Researcher: The binder, a nanobody, covers a surface formed by one helix, the end of another and the loops beside them. The target is an HMA domain-containing protein from the Parcubacteria group.

Target sequence: MAIIKKKYNVEGMHCGACATGIQMYLSNTDGVKNVSVDYNSKKAEVEYDDAKISDEGIAKAVSELGYTIKPE

Starting nanobody: EVQVVESGGGLVQPGGSLRLSCAASGFTFRDHSTIIAWYRQAPGNQHERVAIIMHEDRAGYRDSVKGRFTISRDNAKNTGYLQMNSLKSEDTAVYYCATYEVDPEYVENQPEYWGQGTQVTVSS

A model of the two together, with the target as the first chain:
């Protein structure tokens, strides 16, 4: 099991509550260990267990809220 | 004093429906700043997020409840809702409403508020 820490660009955020909502949704997603989402920079940093979730899984979760996340 | 109270739980047969409510006081739901989430916990399990609703009513769901549960809110009534249809025995749990208030102008987190939970039991 590898813990991966990776940075992403986030698209579609209109306000700080968007960043907080994405952070809350990802934080409670299985396999995600830590997440920070910064509205001003439009960046996210996600720490996850690669045995439980992948980049694709993280992207899918974010897209369900109507936002887009892409690896830097 | 901020307070969040869940209601609407009960005993229902498989295939049945329940509508949970999450009534808040001490603060006002706002589209740009209020996030509402429903969690559930069955005995012996960890809390799992069931649904979240946020700015512009953007909603996310746990895969196991997609198509069966719908999260919504009525900011004028200061109340969130979880409509649960096609209930299964595996949905049996205590359901908790969590609210989170974010200041949209300062991008700072606000305290998270939880209710005491409402029991949902799906059994013949």
């Amino acid at each position: 099991m590898a813990i991966i820490k990776k940075k992403y660009n986030v698209e579609g955020m209109h306000c700080g509550a968007c960043a907080t909502g994405i952070q809350m949704y990802l934080s409670n997603t299985d396999g995600v260990k830590n997440v920070s989402v910064d509205y001003n920079s439009k960046k996210a940093e996600v720490e996850y267990d690669d045995a439980k979730i992948s980049d694709e899984g993280i992207a899918k979760a974010v897209s369900e809220l109507g936002y887009t996340i892409k690896p830097e | 004093e901020v307070q969040v109270v869940e209601s609407g739980g009960g005993l229902v047969q498989p295939g049945g429906s329940l509508r949970l409510s999450c009534a808040a006081s001490g603060f006002t739901f706002r589209d740009h700043s209020t996030i509402i989430a429903w969690y559930r916990q069955a005995p012996g399990n960890q809390h799992e997020r069931v649904a979240i609703i946020m700015h512009e009513d953007r909603a996310g769901y746990r895969d196991s409840v997609k198509g069966r549960f719908t999260i919504s809110r009525d900011n004028a009534k200061n109340t969130g809702y979880l409509q649960m249809n096609s209930l299964k025995s595996e949905d049996t749990a205590v359901y908790y409403c969590a609210t989170y208030e974010v200041d949209p102008e300062y991008v700072e987190n606000q305290p998270e508020y939880w209710g005491q939970g409402t029991q949902v039991t799906v059994s013949s």

Modeller: None of these binders has been made or assayed, so structures and binding effects alike are predictions. Numbering runs sequentially along each chain, without an antibody scheme. Each candidate makes replacements in the incumbent, the best nanobody so far.

Researcher: What does M54F do in CDR2?

Modeller: Predicted affinity increases greatly, and this becomes the incumbent. Like methionine, Phe54 lies against target Cys18, Gly21, Leu65 and Tyr67. A rigid ring probably fills that largely nonpolar patch better than a flexible chain.

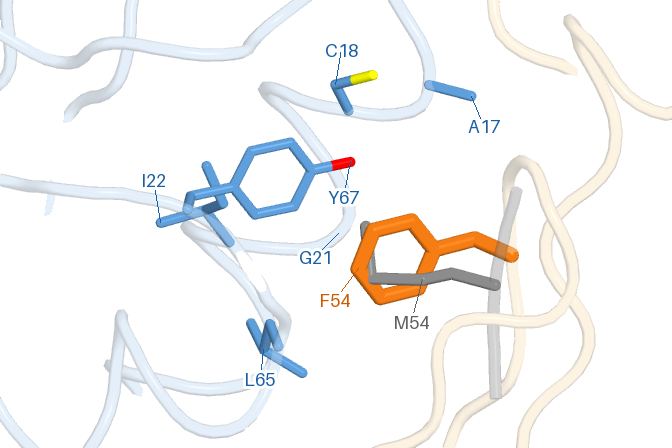
M54F, with the old side chain gray, the new one orange, and target Ala17, Cys18, Gly21, Ile22, Leu65 and Tyr67 blue. In every panel, a dashed line is a polar contact in that particular model; the text counts only contacts that most of the models share.

Researcher: And G60P+Y61S, further along CDR2?

Modeller: Predicted affinity decreases sharply. Both original residues only graze target Tyr25, and the candidate has no reliable docked arrangement. Proline may distort the backbone, but the two effects cannot be separated.

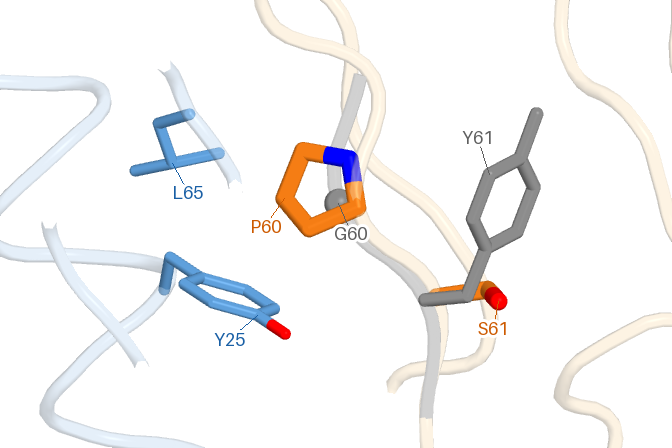
G60P+Y61S laid onto the incumbent's pose, beside target Tyr25 and Leu65.

Researcher: What about H55L+Y61K?

Modeller: There is a large decrease in predicted affinity. Binder His55 rests on target Cys15 and Cys18, which leucine hardly reaches, while Lys61 stays as peripheral as tyrosine. Binder Arg58 also loses its hydrogen bond to target Tyr67. Either replacement could be responsible.

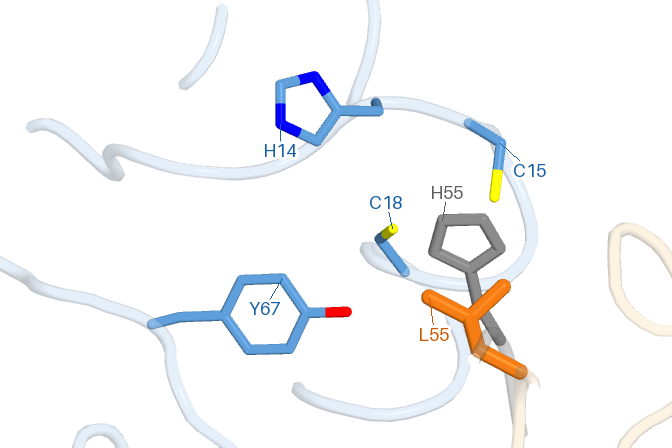
H55L beside target His14, Cys15, Cys18 and Tyr67.

Researcher: How does G60A fare?

Modeller: Predicted affinity decreases. Glycine skims target Tyr25 and Leu65, whereas alanine presses against Tyr25. Added contact need not help: the methyl may crowd this spot, or the backbone may need glycine's freedom.

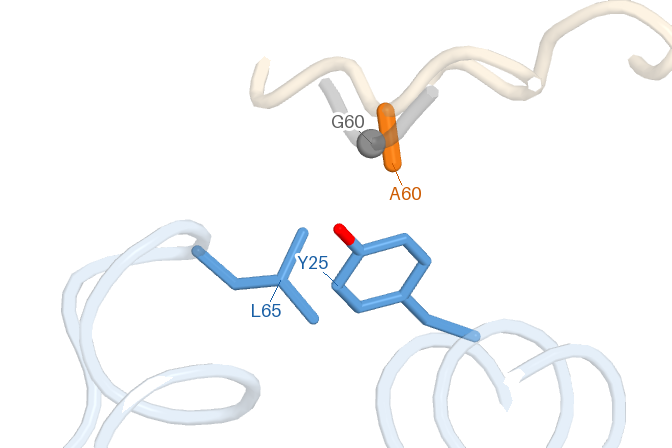
G60A beside target Tyr25 and Leu65.

Researcher: And H32I, in CDR1?

Modeller: Predicted affinity is essentially unchanged, so the incumbent stays. Histidine brushes target Cys15 and Ala17, and isoleucine settles against Cys15, but that closer contact appears to be worth little.

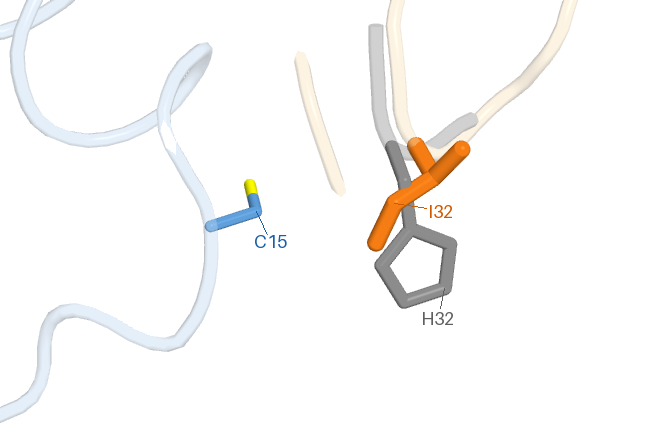
H32I beside target Cys15.

Researcher: What happens with I52Y+V102Y?

Modeller: Predicted affinity decreases steeply. Binder Ile52, in CDR2, sits on target Gly21 and Met24, and Val102, in CDR3, covers target Gly16, Ala17 and Thr20. With both tyrosines no convincing complex emerges, perhaps because the rings are too bulky so near the helix.

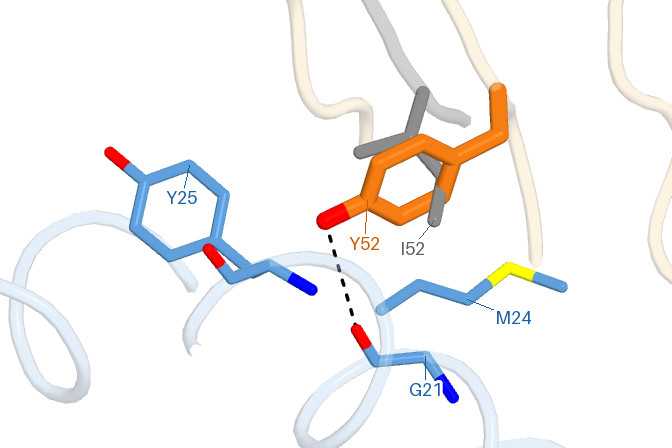
I52Y beside target Gly21, Met24 and Tyr25.

Researcher: And with F54E+G60A?

Modeller: Predicted affinity decreases greatly, and the binder's placement becomes uncertain. Glutamate would put a charge into the nonpolar patch that Phe54 fills, a likely penalty, although G60A is already unfavorable alone.

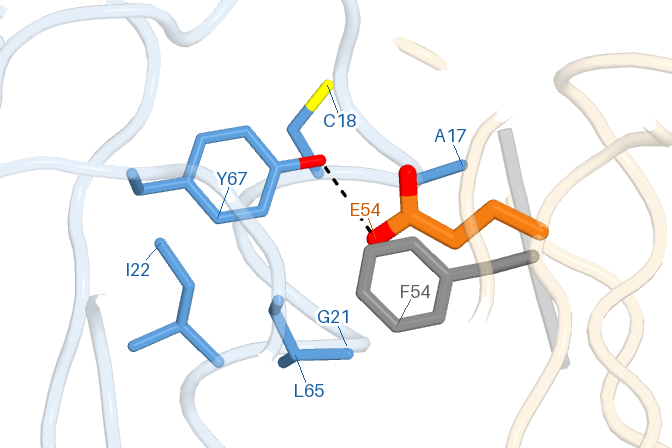
F54E among target Ala17, Cys18, Gly21, Ile22, Leu65 and Tyr67.

Researcher: What does V102Y do by itself?

Modeller: It decreases predicted affinity. Tyrosine keeps valine's contacts with target Gly16 and Ala17 but gives up Thr20. The loss is milder than with I52Y+V102Y, suggesting that I52Y does harm of its own.

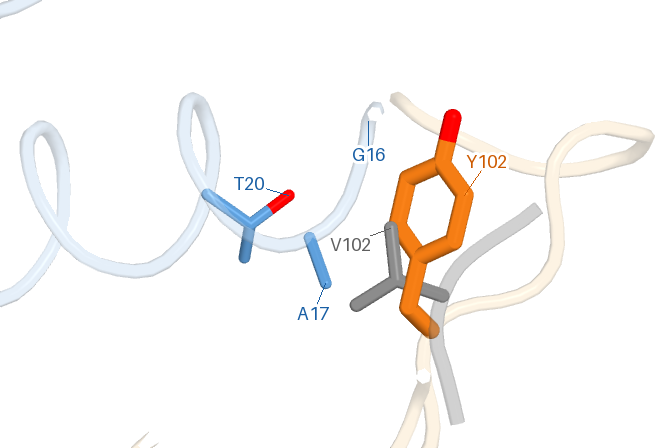
V102Y beside target Gly16, Ala17 and Thr20.

Researcher: How about F54K+Y100F?

Modeller: The decrease in predicted affinity is large, with no dependable binding mode. Lysine would bring charge to the Phe54 patch, while Y100F removes a hydroxyl from a CDR3 ring lying on target Met24. The charge is the likelier cause, though it is not isolated.

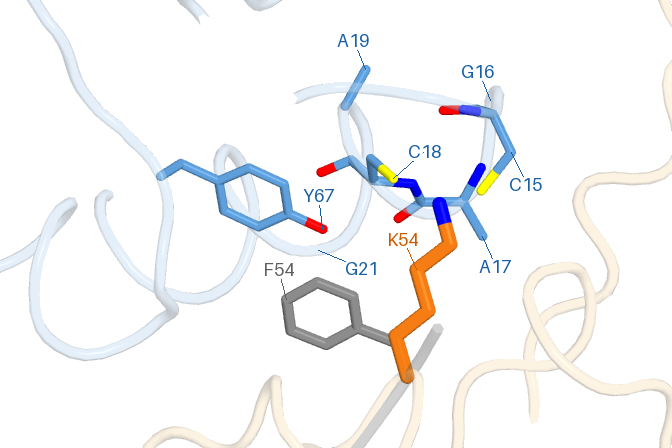
F54K laid onto the incumbent's pose, near target Cys15, Cys18, Gly21 and Tyr67.

Researcher: And I52T?

Modeller: Predicted affinity decreases sharply, and the binder cannot be placed with confidence. Threonine is branched like isoleucine but smaller and polar, so it probably covers target Gly21 and Met24 poorly.

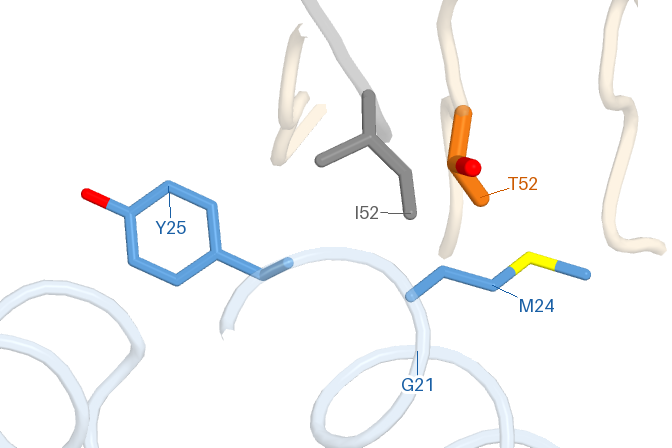
I52T beside target Gly21, Met24 and Tyr25.

Researcher: What comes of P104S+Q110V, in CDR3?

Modeller: Predicted affinity increases, and both replacements enter the incumbent. Where proline leans on target Gly16, Ser104 hydrogen-bonds to that residue's backbone. Binder Gln110 grazes target Thr20, and valine makes no lasting contact. The gain could come from the new bond or from an effect on loop shape.

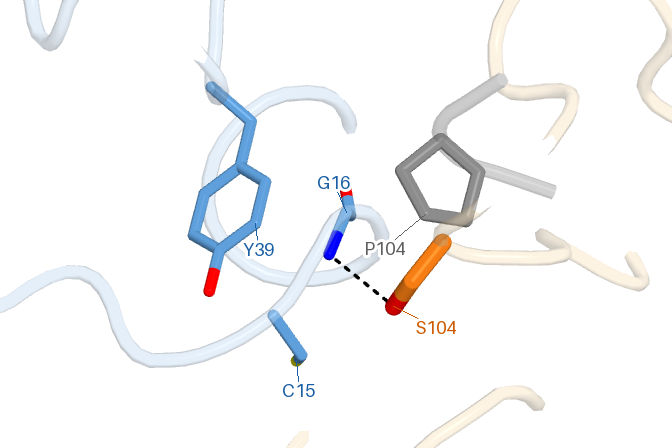
P104S beside target Cys15, Gly16 and Tyr39.

Researcher: And H32D+G60A?

Modeller: This pair decreases predicted affinity. Asp32, like histidine, only skims target Cys15 and Ala17. Ala60 again presses on target Tyr25, and the binder's framework Arg62 loses a hydrogen bond to target Asn28. G60A may be enough to explain the result.

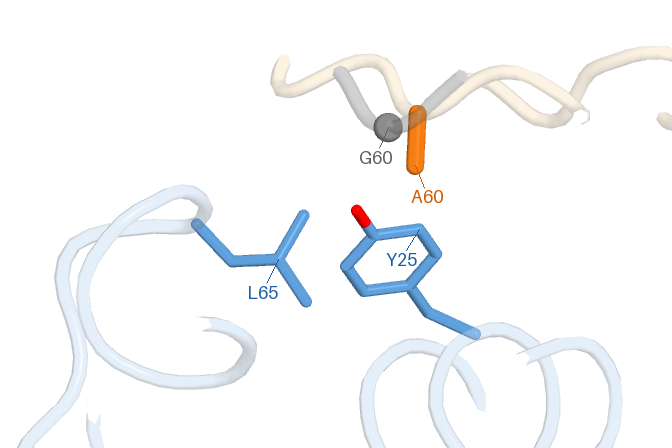
G60A beside target Tyr25 and Leu65.

Researcher: How does R58Q+Y61R compare?

Modeller: Predicted affinity decreases greatly, leaving no trustworthy complex. In the incumbent's CDR2, Arg58 hydrogen-bonds to the backbone of target Leu65 and Gly66, and both rests on and bonds to target Tyr67. The shorter glutamine probably cannot span that network, though Y61R may contribute.

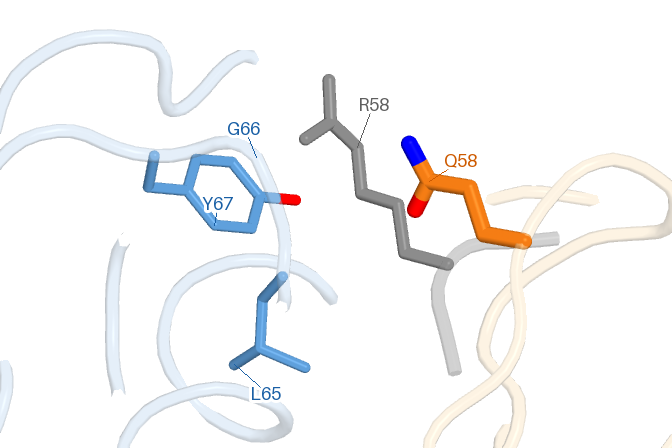
R58Q laid onto the incumbent's pose, beside target Leu65, Gly66 and Tyr67.

Researcher: What about F54W?

Modeller: Predicted affinity decreases. Tryptophan gains contact with target Ile22 and a hydrogen bond to Tyr67, but leaves Cys18. Binder Ile35 also parts from target Met24, and binder Arg62 from target Asn28. The larger ring seems to shift the surrounding interface.

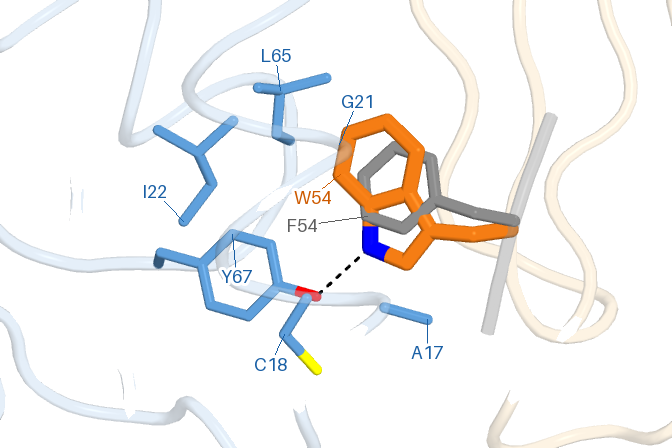
F54W among target Ala17, Cys18, Gly21, Ile22, Leu65 and Tyr67.

Researcher: And I52P?

Modeller: It brings a decrease in predicted affinity. Proline keeps isoleucine's contact with target Met24. In the framework, Arg49 gains a hydrogen bond to target Ser27 as Arg62 loses its bond to target Asn28. That trade does not clearly explain the outcome.

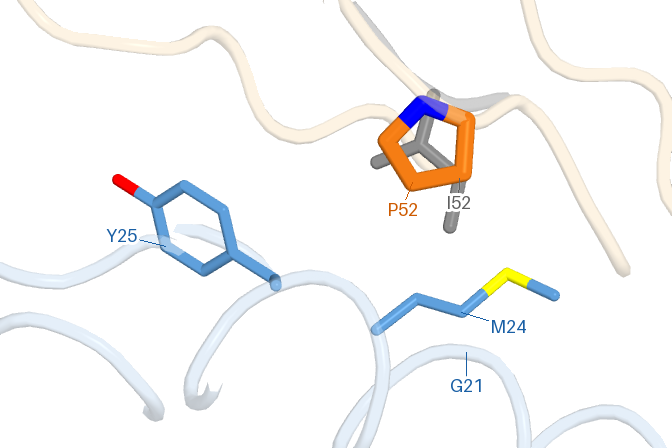
I52P beside target Gly21, Met24 and Tyr25.

Researcher: What does Y61F+V102L give?

Modeller: Predicted affinity decreases. The backbone of Phe61 hydrogen-bonds to target Tyr25, but Leu102 loses target Gly16 while keeping Ala17 and Thr20. Binder Lys66 also comes near the like-charged target Lys60. Poorer fit or repulsion may be the cause, and neither replacement can be singled out.

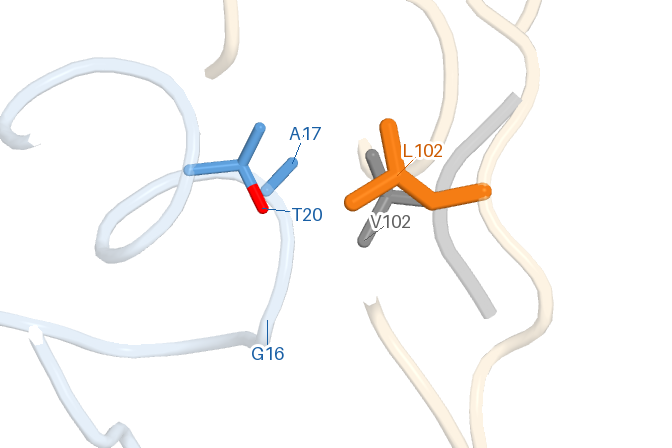
V102L beside target Gly16, Ala17 and Thr20.

Researcher: And S104P+V107N?

Modeller: Predicted affinity increases, making this the incumbent. The restored Pro104 forms a backbone-to-backbone hydrogen bond with target Gly16. Asn107 keeps valine's contact with Gly16, adds target Ala19, and hydrogen-bonds to the backbone of target Val37 and Tyr39. Its amide plausibly anchors CDR3, though the two replacements are not assessed separately.

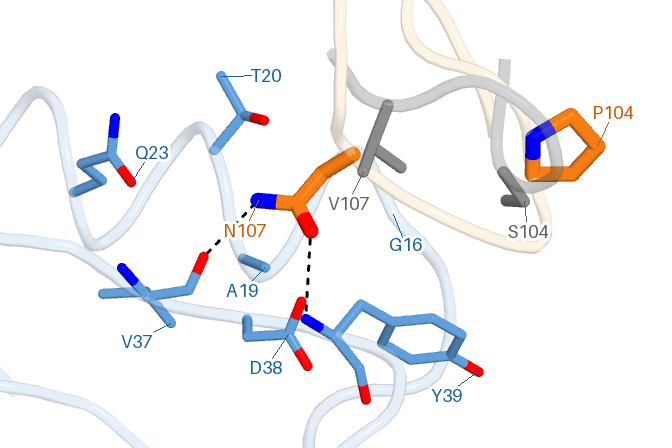
S104P+V107N near target Gly16, Ala19, Val37, Asp38 and Tyr39.

Researcher: How about H55I+Y61R?

Modeller: Predicted affinity decreases steeply. Neither new side chain stays in touch with the target, so the histidine's contacts with target Cys15 and Cys18 vanish. Binder Arg58 also loses its bond to target Tyr67. This echoes H55L+Y61K, with the same doubt about which position matters.

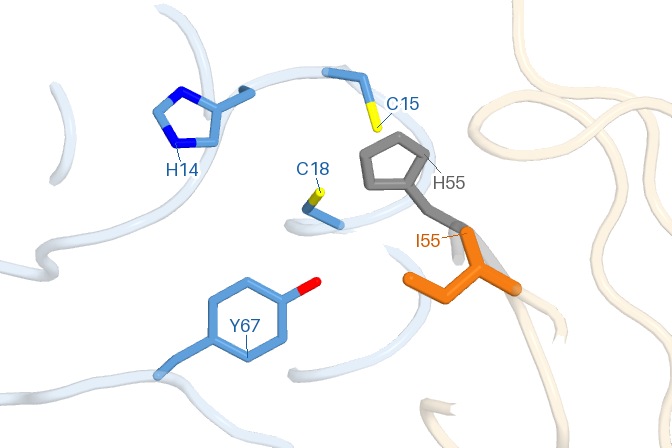
H55I beside target His14, Cys15, Cys18 and Tyr67.

Researcher: Which design is best overall?

Modeller: The one carrying M54F+V107N+Q110V, whose predicted affinity is far above that of the start.

Final sequence: EVQVVESGGGLVQPGGSLRLSCAASGFTFRDHSTIIAWYRQAPGNQHERVAIIFHEDRAGYRDSVKGRFTISRDNAKNTGYLQMNSLKSEDTAVYYCATYEVDPEYNENVPEYWGQGTQVTVSS

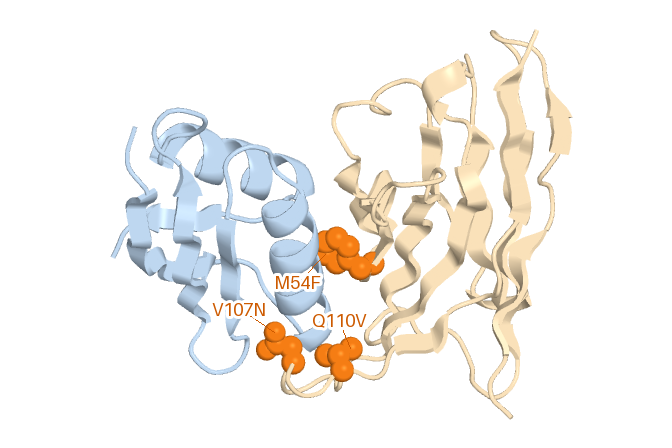
The whole final complex, with the target pale blue, the binder pale orange, and side chains that differ from the start as orange spheres.

Researcher: So what does this target want from a binder?

Modeller: The predictions favor a closely fitted nonpolar center. The clearest cases are binder Phe54, against target Cys18, Gly21, Leu65 and Tyr67, and binder Ile52, against target Gly21, Met24 and Tyr25. A compact Val102 suits the start of the target helix, and binder position 60 does best as glycine. Binder Ile35 and Tyr100 add cover over target Met24, though their individual worth is unknown.

Around that center, the favored designs offer polar side chains to the target's backbone: binder Arg58 to target Leu65 and Gly66, and binder Asn107 to target Val37 and Tyr39. They also keep His55 beside the target's two cysteines. The evidence for these three comes only from paired replacements.

The predictions argue against charge or a larger ring at binder position 54, threonine, proline or tyrosine at 52, and extra bulk at 60 or 102. Every pair that replaces binder Tyr61 also fares worse, so keeping it is the cautious choice.